# Mutating a helical minibinder against the putative nuclease HARBI1

The target is the putative nuclease HARBI1 from Strongyloidea, possibly a single domain of it: MVGAIDGTHVKIIAPRESEDSYVSRKGYHSINVGAIADLDTKFLWISVAFPGKALDSRVFRSNVLYRDFSAGRKQGVLLGDSAYRLENFLLKPYLGDRMTEPQRRFTEALQRGRVCVGRAFEALKRQFLSLHTELQYDPESAAKIINAAVCLRNLCIATSERVH

The starting design is an 83-residue minibinder: QEKREMIIVLKKVLKAMIYNDPKKTKKYFKIAVKMIKNADEDDEFSRKIRAVLKALSSFQIESGLLSDDDIKDFKAIKKALNQ

Folding the sequences together gives this model.
Amino acid sequence: MVGAIDGTHVKIIAPRESEDSYVSRKGYHSINVGAIADLDTKFLWISVAFPGKALDSRVFRSNVLYRDFSAGRKQGVLLGDSAYRLENFLLKPYLGDRMTEPQRRFTEALQRGRVCVGRAFEALKRQFLSLHTELQYDPESAAKIINAAVCLRNLCIATSERVH
Amino acid sequence: QEKREMIIVLKKVLKAMIYNDPKKTKKYFKIAVKMIKNADEDDEFSRKIRAVLKALSSFQIESGLLSDDDIKDFKAIKKALNQ
């Protein structure tokens, strides 16, 4: 598996239970949707199980996919941001203003390769979830809608369907 | 081209659900079910579309937003998808 890993927040109505867990760092209620996307913006992996307070790195580390990579049962390379833990299977940018020139070039190439997961999220939200729409559903129901939208996005790519 | 039309109809289903419009949701669900019944293929695309429709039909039945007549119609749709 080769792809870029990131998270995106999908806004939901305040849940009846565990409301505080769903408050994102920006103050709105959300699900933190974790995903891996390939260069064609196809979703290779998705998590809809974590509330908006959860960090992207926690969403990934809590998943069986992380365990499979860590144990060597799954081969590949993931492109992450600086918030992810450094792993043998995960590349992340260098930070700071004291980078060597090779480190800077590596970081720039990594960021160019990670554009695909951002584009995958943008397409998902625009085509199937409406970018700024708050889902008027509890987290379990919202997760089902998000899963359906991800499936339809991948089917749209497979059929070369164009977006309006 | 049928596959493209199916995706467009399902996008309309999701939009209607997100905007909480049960009349449009039912309209587009019925169109989608008719299209998938007319497809005799048991390919991966058709199986995934049926799985999406089944999950969304169950969700609609449980939503509390439908009339008794609409719930009956969605139950019939869900049963038809199971064959």

The site is a helical stretch of the target from Ser141 to Ser160, together with the neighbouring segment from Arg126 to Tyr137, which is mostly loop. Phe128, Ile145, Ala148, Ala149, Leu152 and Leu155 form a nonpolar surface, which the binder meets with helices 1 and 3. Throughout, residues numbered above 83 belong to the target and the others to the binder.

All structures and outcomes here are computed, so each change in binding is a prediction rather than a measurement. Every design is built on and compared with the best so far, called the working design.

## Met17Tyr/Phe45Ser/Lys48Leu

Met17Tyr/Phe45Ser/Lys48Leu ranks far worse than the starting design. Originally, the Met17 backbone hydrogen-bonds to target Tyr137, Phe45 and Lys48 rest against target Leu155, and Phe45 also reaches Thr159. The mutant cannot be placed reliably on the target, so its contacts are unknown and no single mutation can be blamed.

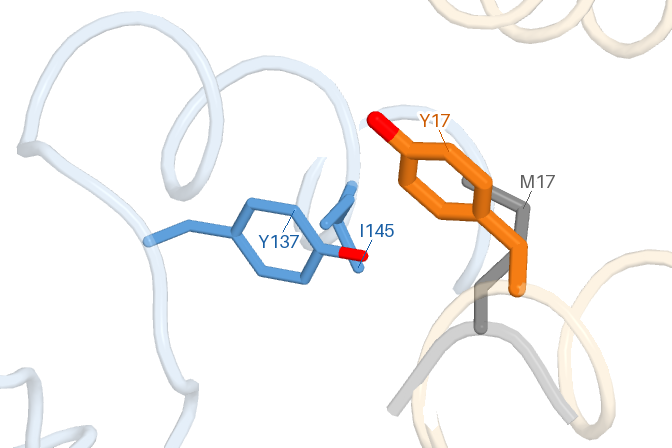
Met17Tyr beside target Tyr137 and Ile145, with the old side chain in gray, the new one in orange and target residues in blue. Dashes in these pictures mark polar contacts in a single prediction; the discussion ignores those that don't recur across predictions.

## Ile8Val/Leu14Phe

With Ile8Val/Leu14Phe, the modelled interface deteriorates. Position 8 makes no lasting contact in either form. Leu14 sits against target Phe128, Ala149 and Leu152, and phenylalanine adds Ile145 and Ala148. Elsewhere, binder Leu65 gains Tyr137 while Lys3 loses Thr159. The larger ring may shift the binder on the site, so touching more residues need not mean a better fit.

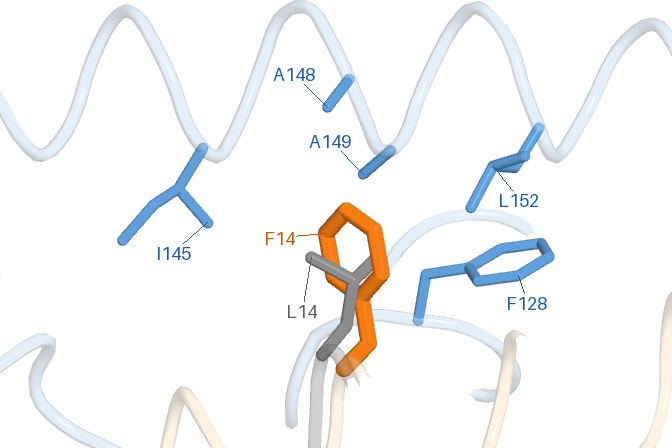
Leu14Phe among target Phe128, Ile145, Ala148, Ala149 and Leu152.

## Lys11Pro

Lys11Pro is expected to reduce affinity sharply. Lys11 lies against target Gln127 and Phe128, whereas the mutant has no dependable bound model. Proline lacks the amide hydrogen needed for helical hydrogen bonding, so it probably distorts helix 1 where it crosses the site.

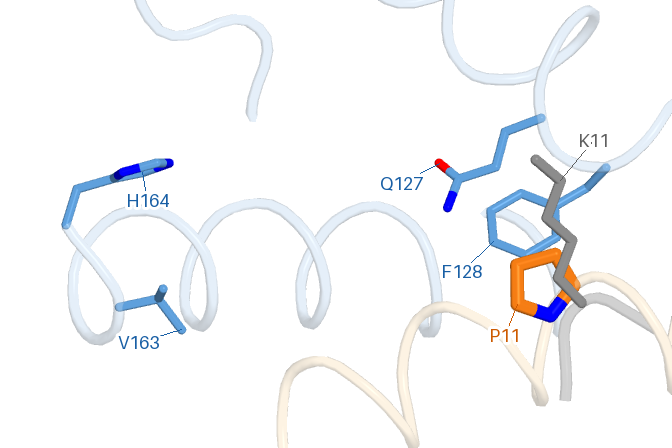
Lys11Pro with target Gln127, Phe128, Val163 and His164.

## Leu10Tyr/Phe45Ser

Leu10Tyr/Phe45Ser is far inferior by the score. It replaces the leucine touching target Leu152 and the ring covering Leu155 and Thr159, and no convincing complex emerges. Both designs containing Ser45 fare badly, but neither separates it from its companion mutations.

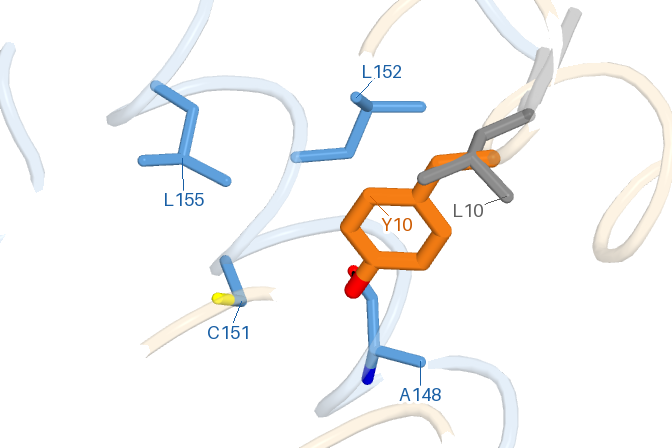
Leu10Tyr near target Ala148, Cys151, Leu152 and Leu155.

## Leu10Lys

On its own, Leu10Lys ranks far worse. The leucine's contact with target Leu152 gives way to an uncertain binding arrangement. A likely reason is the cost of stripping water from a charged amino group to set it against a nonpolar surface.

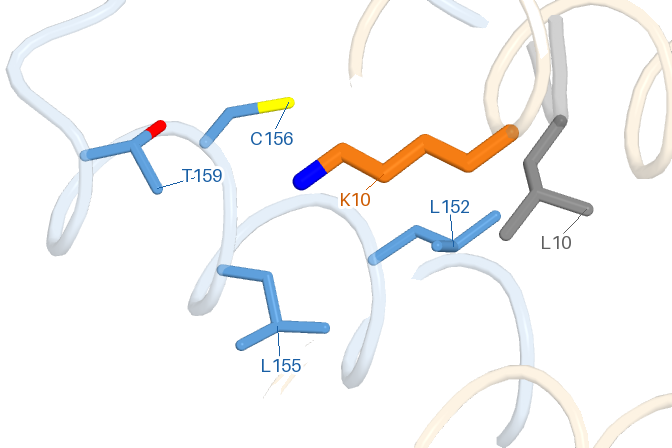
Leu10Lys with target Leu152, Leu155, Cys156 and Thr159.

## Leu10Ile

Leu10Ile is inferior by the score, so the starting sequence remains the working design. Isoleucine still touches target Leu152, while binder Lys11 gains Val163 and Phe59 gains Lys144. These contacts do not explain the decline. Isoleucine branches closer to the backbone than leucine, so shape may matter here as well as hydrophobicity.

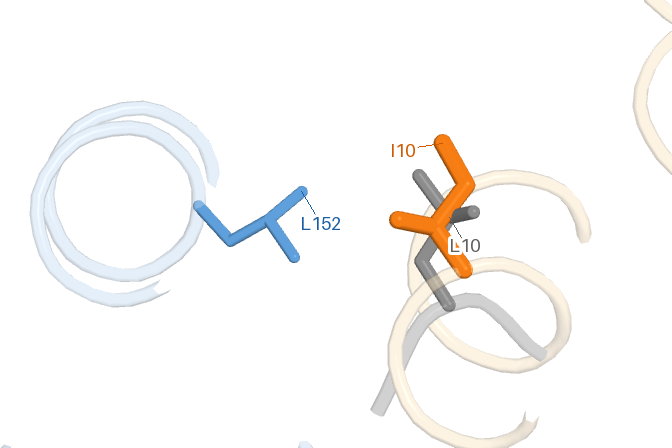
Leu10Ile beside target Leu152.

## Ile18Val

Ile18Val improves the modelled interface and becomes the working design. On helix 1, Ile18 touches the target loop residues Leu129, Thr133 and Leu135. Valine, one carbon smaller, keeps both leucines and gives up Thr133, while binder Leu14 gains Ala148. The shorter side chain may let the helix settle more comfortably against the target.

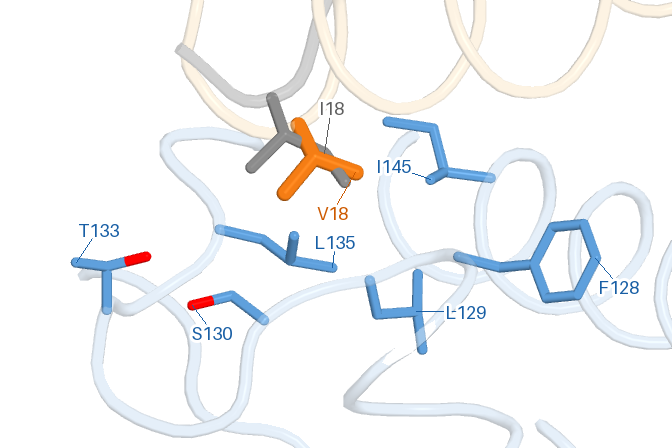
Ile18Val with nearby target residues, including Leu129, Thr133 and Leu135.

## Leu14Tyr/Lys48Asn/Val52Ser

A large reduction in affinity is expected from Leu14Tyr/Lys48Asn/Val52Ser. In the working design, Leu14 meets target Phe128, Ala148 and Ala149, Lys48 meets Leu155, and Val52 meets Cys151 and Leu152. The mutant's placement is unresolved. Bringing polar groups onto this nonpolar surface from both helices is a plausible cause, though the individual effects are unknown.

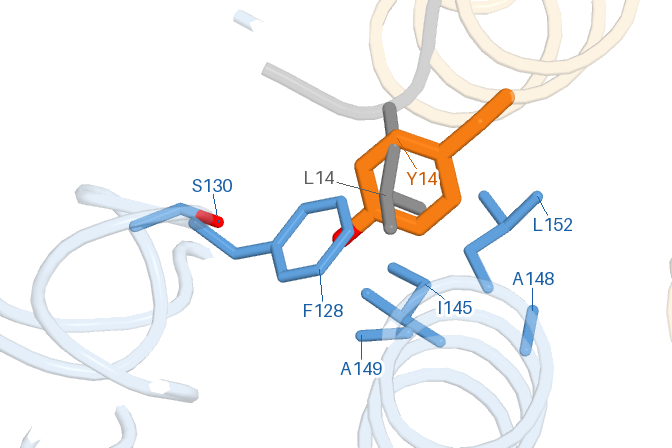
Leu14Tyr amid target residues including Phe128, Ala148, Ala149 and Leu152.

## Arg4Asn/Phe45Tyr

Arg4Asn/Phe45Tyr ranks worse. Arg4 only grazes target Thr159 and Ser160, and asparagine grazes Thr159 alone. Tyr45 rests on Leu155 as phenylalanine does. Such similar contacts leave the result unexplained.

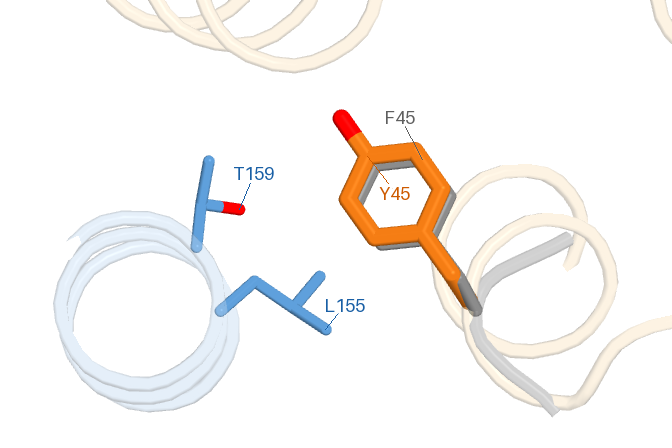
Phe45Tyr next to target Leu155 and Thr159.

## Lys48Gln/Ile49Leu

Lys48Gln/Ile49Leu leaves the ranking essentially unchanged and is not adopted. Both helix 3 positions touch target Leu155 before and after, although binder Val52 loses Cys151. The positive charge at position 48 appears dispensable, perhaps because glutamine's methylene groups can pack much as lysine's do.

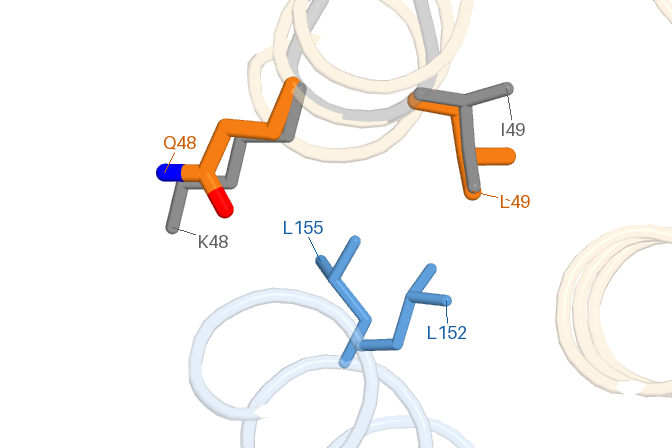
Lys48Gln and Ile49Leu with target Leu152 and Leu155.

## Arg4Ile

Arg4Ile is expected to reduce affinity. Arginine's light contact with target Thr159 and Ser160 disappears, and binder Val18 loses Leu129. A long polar side chain may suit this edge of the site better than a branched nonpolar one. Arg4 forms a salt bridge with target Glu161 in the starting model, but not in the working design, so losing that bridge is a doubtful explanation.

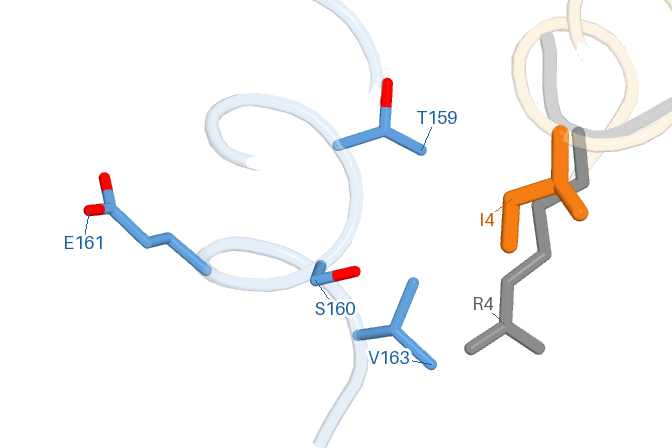
Arg4Ile near target Thr159, Ser160, Glu161 and Val163.

## Ile8Glu/Leu14Ala/Val52Pro

The modelled interface deteriorates severely with Ile8Glu/Leu14Ala/Val52Pro, and no trustworthy complex is obtained. Ile8 has no regular partner to lose, but alanine removes most of the side chain that meets target Phe128, Ala148 and Ala149. Proline may also bend helix 3 where Val52 meets Cys151 and Leu152. Any of the three could contribute.

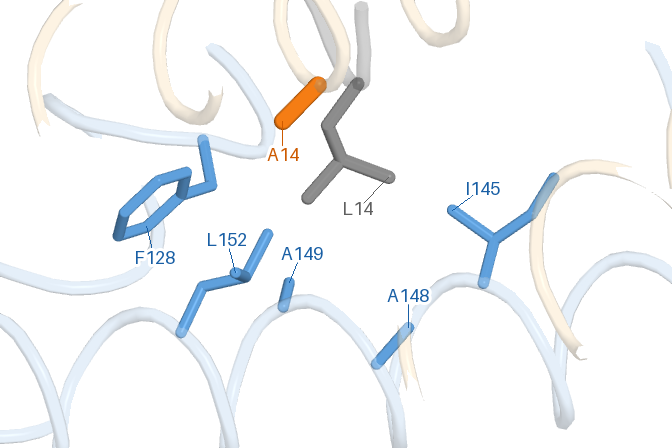
Leu14Ala with target Phe128, Ile145, Ala148, Ala149 and Leu152.

## Arg4Lys/Ile8Lys/Tyr19Lys

By the score, Arg4Lys/Ile8Lys/Tyr19Lys is inferior. Lys4 contacts target Thr159 more fully than arginine does, and position 8 stays out of the interface. Replacing Tyr19 removes its contact with target Thr133, and binder Val18 again loses Leu129. Poorer packing against the target loop may outweigh the gain at position 4.

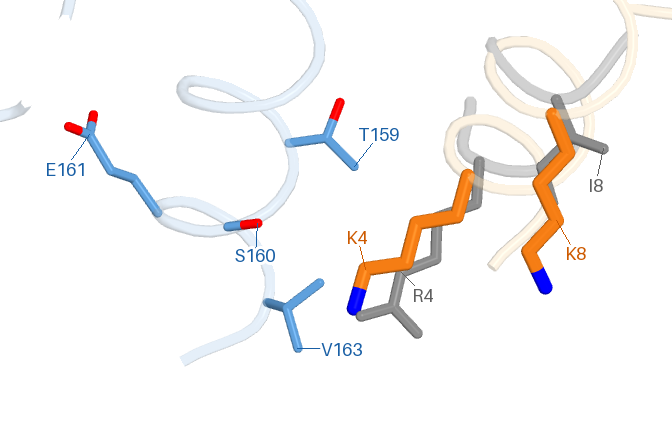
Arg4Lys and Ile8Lys with target Thr159, Ser160, Glu161 and Val163.

## Lys48Gln/Ala55Leu/Phe59Asp

Lys48Gln/Ala55Leu/Phe59Asp is expected to enhance affinity, and all three helix 3 mutations join Val18 in the working design. Gln48 preserves the contact with target Leu155. Leu55 reaches Asn147, whereas alanine has no consistent partner. Phe59 lies against Tyr137, Ser141 and Ile145, while aspartate keeps only Ser141 and hydrogen-bonds to it. Binder Leu14 also gains Ile145.

Longer reach at position 55 and a carboxylate suited to a serine hydroxyl are both plausible benefits, but this design cannot separate them.

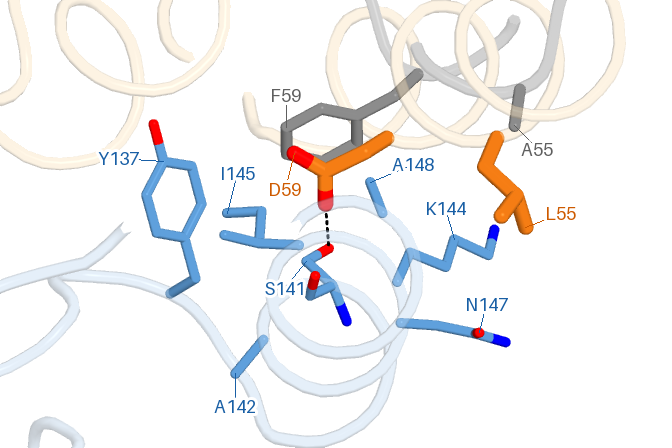
Phe59Asp and Ala55Leu with target residues including Tyr137, Ser141, Ile145 and Asn147.

## Lys15Tyr/Leu56Phe

Lys15Tyr/Leu56Phe ranks far worse. Lys15 lies along target Phe128 and hydrogen-bonds to the Leu129 backbone, while Leu56 touches Ile145 and Ala148. With both replaced, the binder finds no well-defined position. Tyrosine may be unable to reproduce lysine's hydrogen bond, and either ring could crowd the interface.

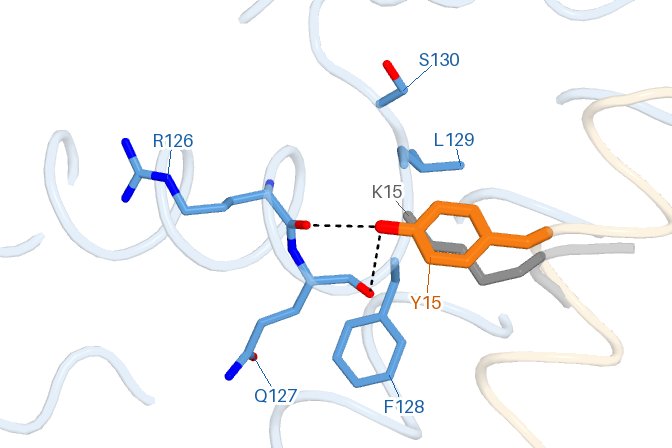
Lys15Tyr beside the target segment from Arg126 to Ser130.

## Lys11Ser/Asp59Glu

Lys11Ser/Asp59Glu is about level with the working design, which is retained. Serine keeps the contact with target Phe128 but lacks lysine's hydrogen bond to the Gln127 backbone. Glu59 no longer engages Ser141, and binder Lys15 loses its bond to Leu129. These hydrogen bonds may contribute little net benefit, as is common when water can replace them.

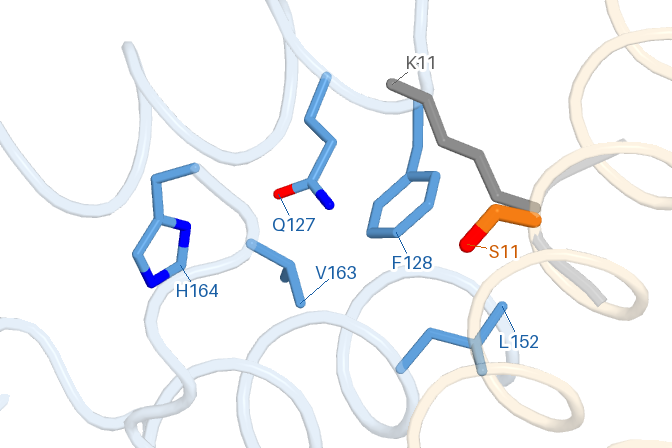
Lys11Ser near target residues including Gln127 and Phe128.

## Ile8Leu/Ile49Leu/Leu56Phe

With Ile8Leu/Ile49Leu/Leu56Phe, the modelled interface deteriorates. Leu8 newly brushes target Val163, and Leu49 keeps Leu155. Phe56 retains Ala148 but loses Ile145, and the bond from binder Asp59 to Ser141 disappears. Both designs containing Phe56 rank lower, suggesting that the ring fits poorly, although it is never tested alone.

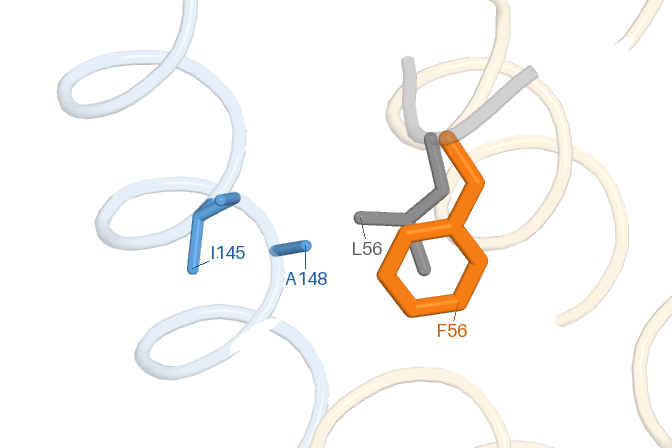
Leu56Phe beside target Ile145 and Ala148.

## Gln1Ser/Phe45Gln

Gln1Ser/Phe45Gln is superior by the score, and both mutations are kept. Position 1, at the binder's N-terminus, has no persistent target contact either way. Gln45 keeps target Leu155 but gives up Thr159, while binder Tyr19 gains Ser130 and Ile7 loses Cys156. Glutamine may cover Leu155 while offering its amide to water, but the contacts do not establish which mutation helps.

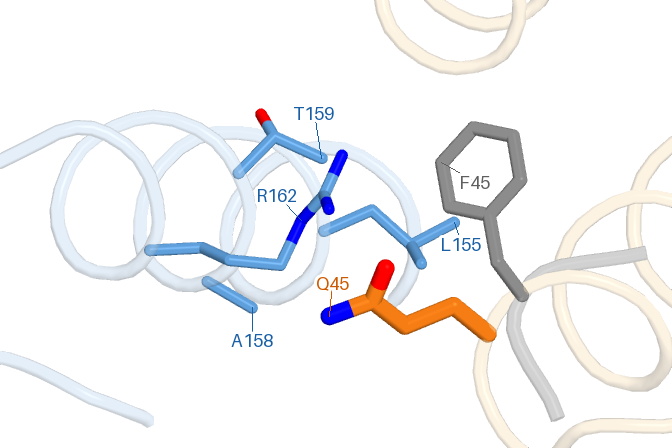
Phe45Gln with target Leu155, Ala158, Thr159 and Arg162.

## Gln1Ser/Ile18Val/Phe45Gln/Lys48Gln/Ala55Leu/Phe59Asp

The best design overall carries these six mutations, ranks far better than the start and has a confidently predicted interface.

Its sequence is: SEKREMIIVLKKVLKAMVYNDPKKTKKYFKIAVKMIKNADEDDEQSRQIRAVLKLLSSDQIESGLLSDDDIKDFKAIKKALNQ

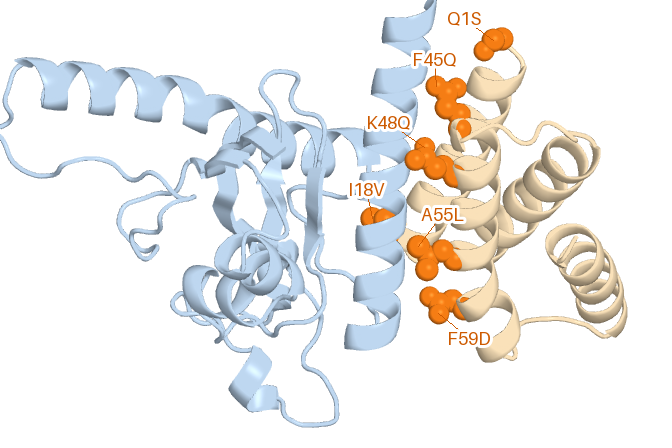
The final complex, with the target in pale blue, the binder in pale orange and side chains that differ from the start as orange spheres.

## What the target wants from a binder

The predictions favor an aliphatic core. On helix 1, this means Leu10 against target Leu152, Leu14 among Phe128, Ile145, Ala149 and Leu152, and a compact Val18 against Leu129 and Leu135. On helix 3, Ile49, Val52 and Leu56 cover Leu155, Leu152 and Ala148, respectively.

Around that core, they favor retaining Arg4, Lys15 and Tyr19, with glutamines at positions 45 and 48 beside target Leu155, leucine at 55 against Lys144, Asn147 and Ala148, and an acidic residue at 59. Most of these preferences rest on combined mutations, and the hydrogen bonds from positions 11, 15 and 59 appear dispensable.

The predictions disfavor proline within the contacting helices and lysine or isoleucine at position 10. Less certainly, they also argue against aromatic rings at 10, 14 and 56, alanine at 14, and serine at 45 or 52.